# Designing a minibinder for a basic, helical face of an aldolase

This site on 2,4-dihydroxyhept-2-ene-1,7-dioic acid aldolase, from Pseudomonadota, posed a mixed chemical problem. Leucines and phenylalanines lay among arginines, lysine and histidines, so a binder had to cover greasy patches without stranding polar groups away from water.

Target sequence: MIASNTTIQTARARLYMRLLYKHFGHLVGVERNGESACLIKFGFGTGDMTTVDDELTLTARADDEMSLARVETVLESHLERFAFREGLIVNWSRAYRKSSTQRVD

Starting minibinder, 84 residues: MSLEELLEEFKKLAKKVKDDPKVAHKLFFLYYQIIFKAFGEGDDEEIEEIVDKVNEESRDYKGKIYRFFIEEEEEEEKKKKKKK

Here is the predicted structure of the unmutated complex.
Amino acid sequence: MIASNTTIQTARARLYMRLLYKHFGHLVGVERNGESACLIKFGFGTGDMTTVDDELTLTARADDEMSLARVETVLESHLERFAFREGLIVNWSRAYRKSSTQRVD
Amino acid sequence: MSLEELLEEFKKLAKKVKDDPKVAHKLFFLYYQIIFKAFGEGDDEEIEEIVDKVNEESRDYKGKIYRFFIEEEEEEEKKKKKKK
């Protein structure tokens, strides 16, 4: 399992999270964890969303790079559509020791 | 078209997707057209209500629209036209 995340600063963080989970919950399986967290099950991977104040954090998880990119793309594109007025910049940070040059063990 | 008129058009098209999958791409564009208009006309609460309404109107057909609402982004990724 590999992961990637992005953190977005926006005054509408809660609105975007609510819109995203309403949209995805209509199409795929969704699990809520309180008012500030949601898990989206895409079949090819999962997407986690969390909000704290004006901060929206998205985490993509999948078994391989291609599937991870699919989750990243689906989350990012739908966020951008809801946030069209703001022009948010989404930069994904891949998990940890994916680079062979950074292997400790 | 008013937001109410767009919602009625969405409802009408959603019923057709059961018999004609090509309607799904029209639903996709109309879905975001409605949301785009709601952002221009309403506050956060009204926007959420509109999203709830369109989701309800397509609820029985989600398997037929899933590919267009998800795959459209997948197709863009596969093209990689700017990465080549």

All structures and binding changes described here were computed, not measured. Edited positions belong to the binder, and the partners they touched belong to the target.

## The central histidines and their flanks

The first design combined Y31K, N55L and E73A. Binder Tyr31 had hydrogen-bonded to target His23, Asn55 to the backbone of Lys22, and Glu73 had paired with Arg81. The result was expected to be a far weaker binder and was dropped. It could not be placed reliably; replacing a ring with a positive charge beside His23 was one plausible cause.

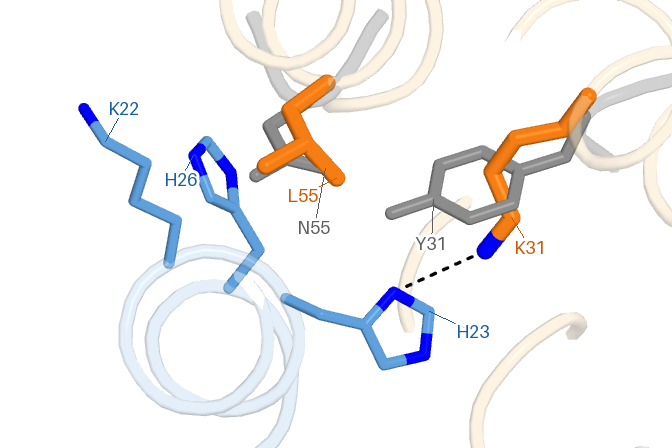
N55L and Y31K near target Lys22, His23 and His26, with old side chains gray, new ones orange and target residues blue. These views use one predicted model apiece and draw its polar contacts as dashes; only those that persist from model to model count as bonds in the text.

Next came F28L, Y66F and E73R. Binder Phe28 and Glu73 had met target Arg81, while Tyr66 lay against Leu27 and Val28. Predicted binding was about unchanged, so the start was retained. Phe66 reached target Phe24, Val74 and His78, perhaps offsetting the contact lost at Leu28 and the repulsion between Arg73 and target Arg81.

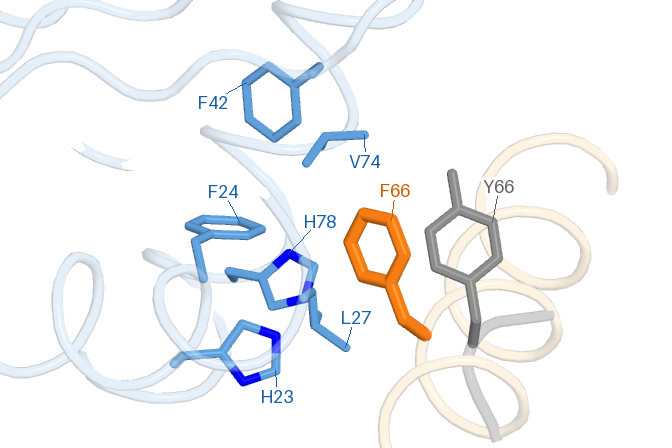
Y66F near target Phe24, Leu27, Val74 and His78, with the old binder laid onto the new pose.

F28E, E73D and E74G altered the same neighbors of target Arg81, plus a glutamate paired with Arg70. This design was expected to bind about as well as the start, which stayed. Glu28 and Asp73 both formed salt bridges to Arg81, possibly compensating for the one lost at Gly74.

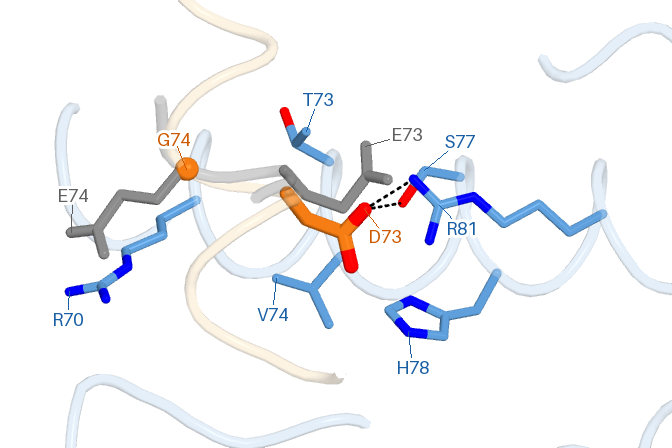
E73D and E74G near target Arg70, Ser77 and Arg81.

F36G, N55L and S58Q followed. Binder Phe36 had rested on target Phe84, Asn55 had engaged Lys22 and His26, and Ser58 had grazed His26. A stronger binder was predicted, and all three edits were kept. The Gly36 backbone hydrogen-bonded to target Arg85, Leu55 lay across Lys22, His23 and His26, and Gln58 found no lasting partner. A closer backbone approach or better nonpolar packing may have helped.

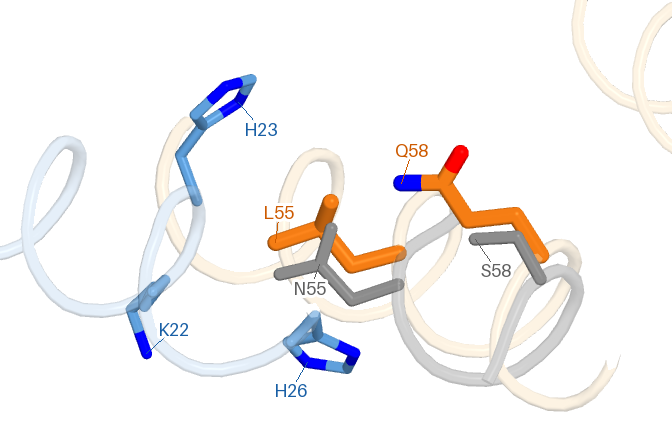
N55L and S58Q beside target Lys22, His23 and His26.

## Around target Arg81

E72S, E73A and E76Y removed acids from binder helix 5. Glu72 had paired with target Arg81, Glu73 had touched Ser77, and Glu76 had been free. Compared with the best design so far, this was expected to be a weaker binder and was set aside. Tyr76 reached Ser77 and Arg81, apparently too little to repay the lost salt bridge and the lost bond from binder Phe69's backbone to target His78.

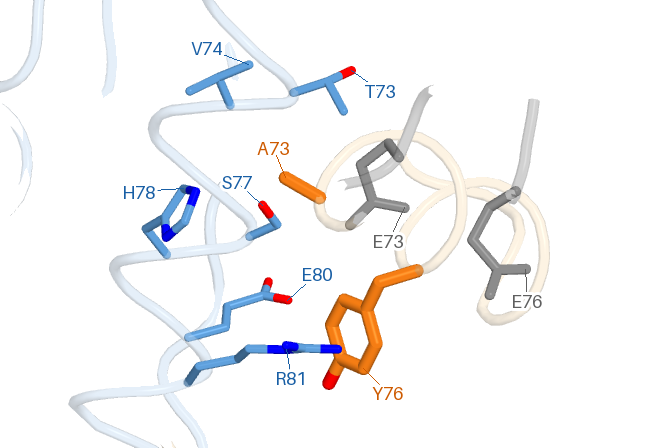
E73A and E76Y near target Val74, Ser77, His78 and Arg81.

Another design joined Y32L and K62R to E76Y. Binder Tyr32 had hydrogen-bonded to target His78 and leaned on Arg81 and Phe82; Lys62 had brushed His26 and Leu27. Predicted binding weakened, and nothing was kept. Arg62 bonded to the His26 backbone, but Leu32 retained only Arg81, suggesting that tyrosine's ring and hydroxyl were useful.

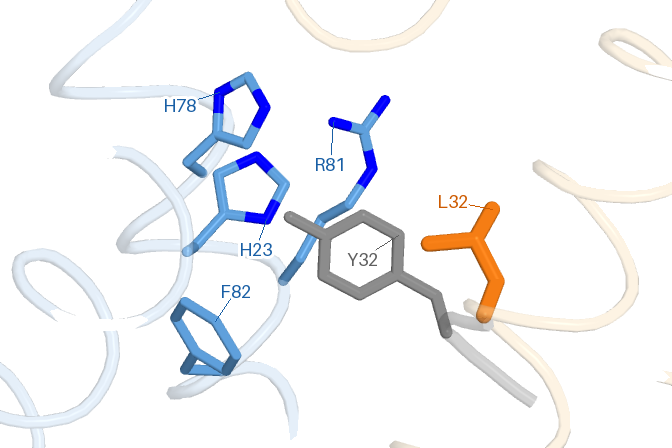
Y32L among target His23, His78, Arg81 and Phe82.

## Along target Arg12 to Leu27

Among the positions edited by F29K, I47T and E76Y, only Ile47 had held a steady contact, with target Leu19. This design was expected to be a much weaker binder and was discarded. Tyr76 met Arg81, but the smaller, polar Thr47 left Leu19, and binder Phe69 and Ile70 lost contacts too. Poorer nonpolar coverage was a likely contributor.

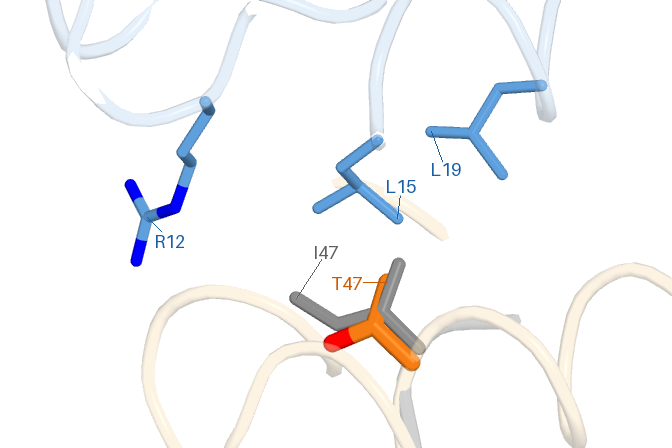
I47T near target Arg12, Leu15 and Leu19.

D44E was then tried with K62R and E76Y. Binder Asp44 had formed a salt bridge with target Arg12 and touched Leu15. The prediction was a weaker binder, leaving the best design so far in place. Arg62 met His26 and Tyr76 skimmed Arg81, while Glu44 kept Leu15 but lost the bridge, a possible cost in this setting.

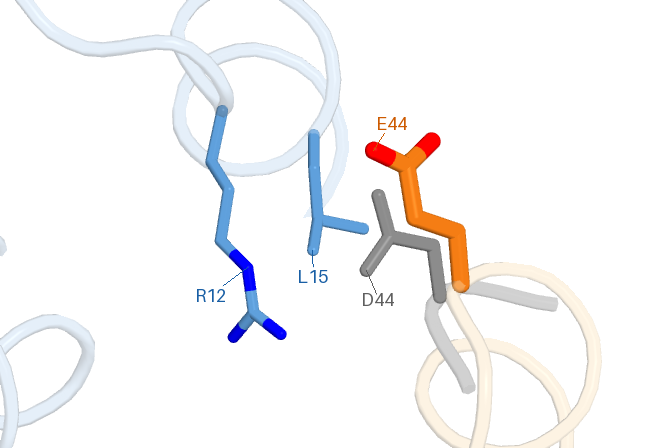
D44E beside target Arg12 and Leu15.

D44M, K62G and F69I revisited Asp44 and Lys62 and replaced Phe69, which had lain against target His23 and Leu27 while its backbone bonded to His23 and His78. Far weaker binding was expected, and the edits were abandoned. No dependable arrangement emerged; the lost charge, the lost ring or a helix loosened by glycine could each have mattered.

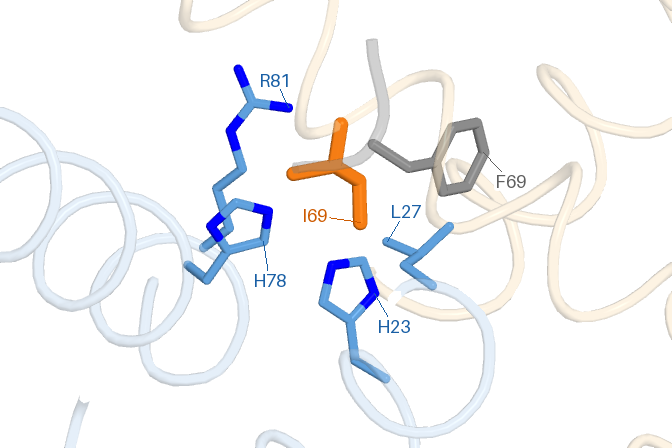
F69I near target His23, Leu27, His78 and Arg81.

G40Y, D52W and L55Y introduced large rings. Binder Gly40 had sat just within reach of target Arg85, Asp52 had paired with Lys22, and Leu55 had covered Lys22, His23 and His26. The design was expected to be a far weaker binder and went no further. Its placement was uncertain, though crowding seemed plausible.

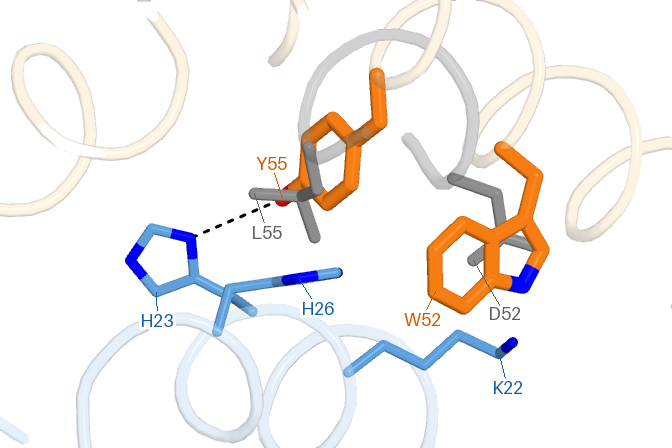
L55Y and D52W near target Lys22, His23 and His26.

F39M, E48M and D52E came next. Binder Phe39 had spanned target Arg12, Leu15, Tyr16, Leu19 and Phe82, while Glu48 and Asp52 had paired with Arg18 and Lys22, respectively. Expected binding fell, so none was adopted. Met39 and Glu52 preserved their partners, and binder Glu45 took over the Arg18 bridge. The contacts therefore offered little explanation.

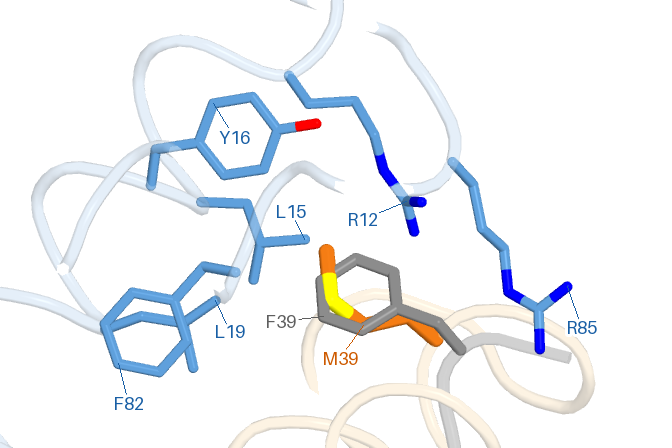
F39M among target Arg12, Leu15, Tyr16, Leu19 and Phe82.

## The nonpolar patches at target Leu27 and Leu19

G40R, K62L and I70L changed two lightly engaged positions and Ile70, which had nestled against target Phe24, Leu27 and Val74. A much weaker binder was predicted, and the design was dropped. Without a trustworthy pose, the cause remained open, although Arg40 might have repelled target Arg85.

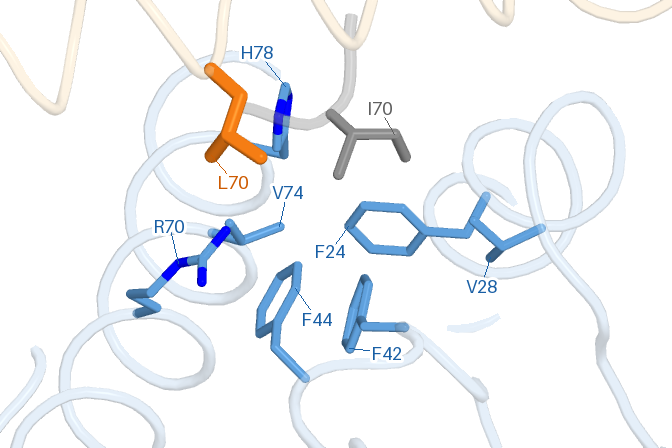
I70L near target Phe24, Val74 and His78, with the variant laid onto the earlier design's pose.

V51L, Y66K and E76Y were made together. Binder Val51 had touched target Leu19 and Lys22, Tyr66 had touched Val28, and Glu76 had no regular partner. This was expected to be a stronger binder and became the best design so far. Leu51 kept its partners, perhaps filling the space more fully; Lys66 met Leu27, and Tyr76 grazed Arg81. Binder Gln58 also reached target His26, and Glu73 hydrogen-bonded to His78, so no edit could be singled out.

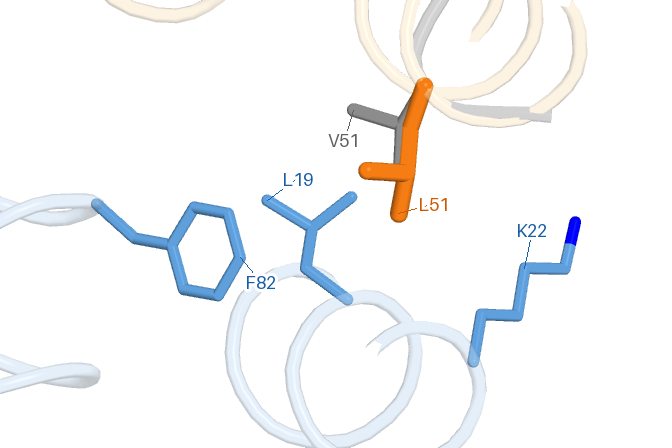
V51L near target Leu19, Lys22 and Phe82.

## The charged edges

Y32L, G36E and D44T edited residues that had made polar bonds to target His78, Arg85 and Arg12, respectively. Predicted binding dropped sharply, and the edits were not retained. The complex could not be modelled with confidence. Removing the hydroxyl and the Asp44 charge while adding an acid at position 36 may have disrupted those bonds together.

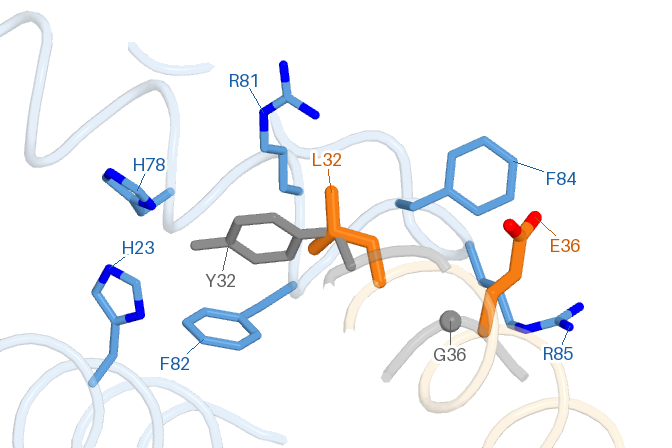
Y32L and G36E near target His78, Arg81, Phe82 and Arg85, with the variant laid onto the earlier design's pose.

D44E and K62R returned with E72S. Binder Asp44 had still paired with target Arg12, Lys62 had rested on His26, and Glu72 had been unengaged. The expectation was a stronger binder, and all three were carried forward. Glu44 again lost the bridge, while Arg62 bonded to the His26 backbone and reached Leu27, possibly securing that edge. D44E and K62R had earlier accompanied weaker predicted binding, so their effect apparently depended on the surrounding sequence.

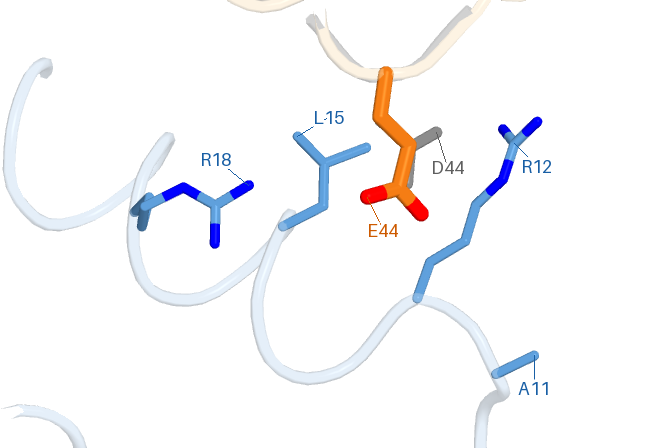
D44E near target Arg12, Leu15 and Arg18.

G40A, E73A and E77A replaced the glycine near target Arg85 and two glutamates without steady partners. This design was expected to be a far weaker binder and was not kept. Its pose shifted: Ala73 met target Val74, but binder Phe69 lost its backbone bonds to His23 and His78. Added bulk at position 40 or reduced negative charge could have been responsible.

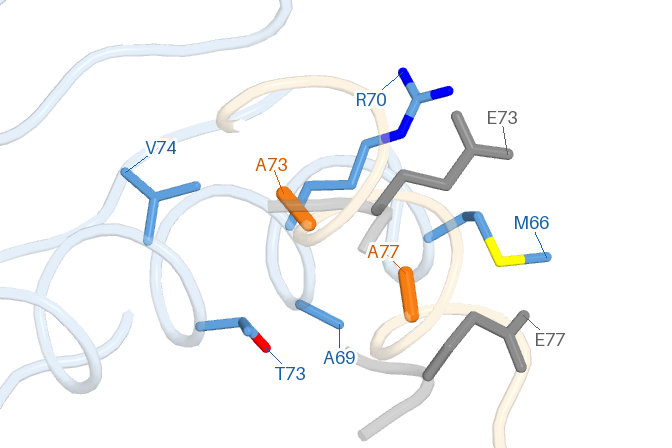
E73A and E77A near target Arg70, Thr73 and Val74.

## The interface as a whole

The best design overall carried F36G, D44E, V51L, N55L, S58Q, K62R, Y66K, E72S and E76Y, and was expected to be a far stronger binder than the start.

Final sequence: MSLEELLEEFKKLAKKVKDDPKVAHKLFFLYYQIIGKAFGEGDEEEIEEILDKVLEEQRDYRGKIKRFFIESEEEYEKKKKKKK

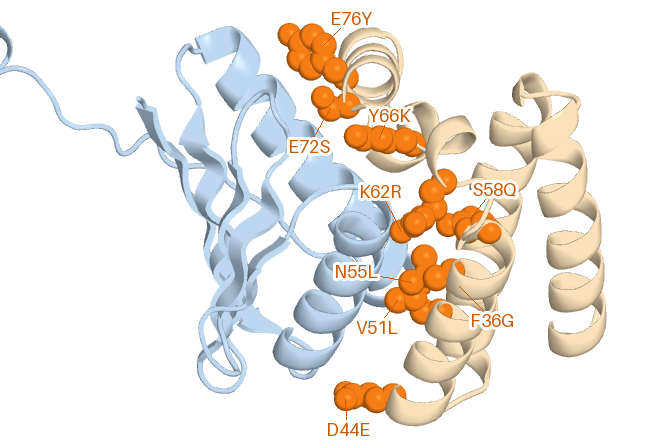
The final complex, with the target pale blue, the binder pale orange and side chains that differ from the start as orange spheres.

The predictions favored an aromatic center: binder Tyr31 and Tyr32 hydrogen-bonding to target His23 and His78, Phe69 offering its backbone to both, and Phe39 covering the patch around Leu15 and Phe82. Aliphatic side chains surrounded it, with binder Ile35 on target Phe82, Ile47 and Leu51 on Leu19, Leu55 on Lys22 and His26, and Ile65 and Ile70 on Leu27. At the rim, they favored acids at binder positions 48 and 52 facing target Arg18 and Lys22, glycine at 36 beside Arg85 and, depending on context, arginine at 62 beside His26.

Because edits came in groups, the cautions remained inferences. The predictions argued against any side chain at binder position 40, alanine at 73, large rings at 52 and 55 together, a small polar residue at 47, and loss of the rings at 31, 32, 39 or 69.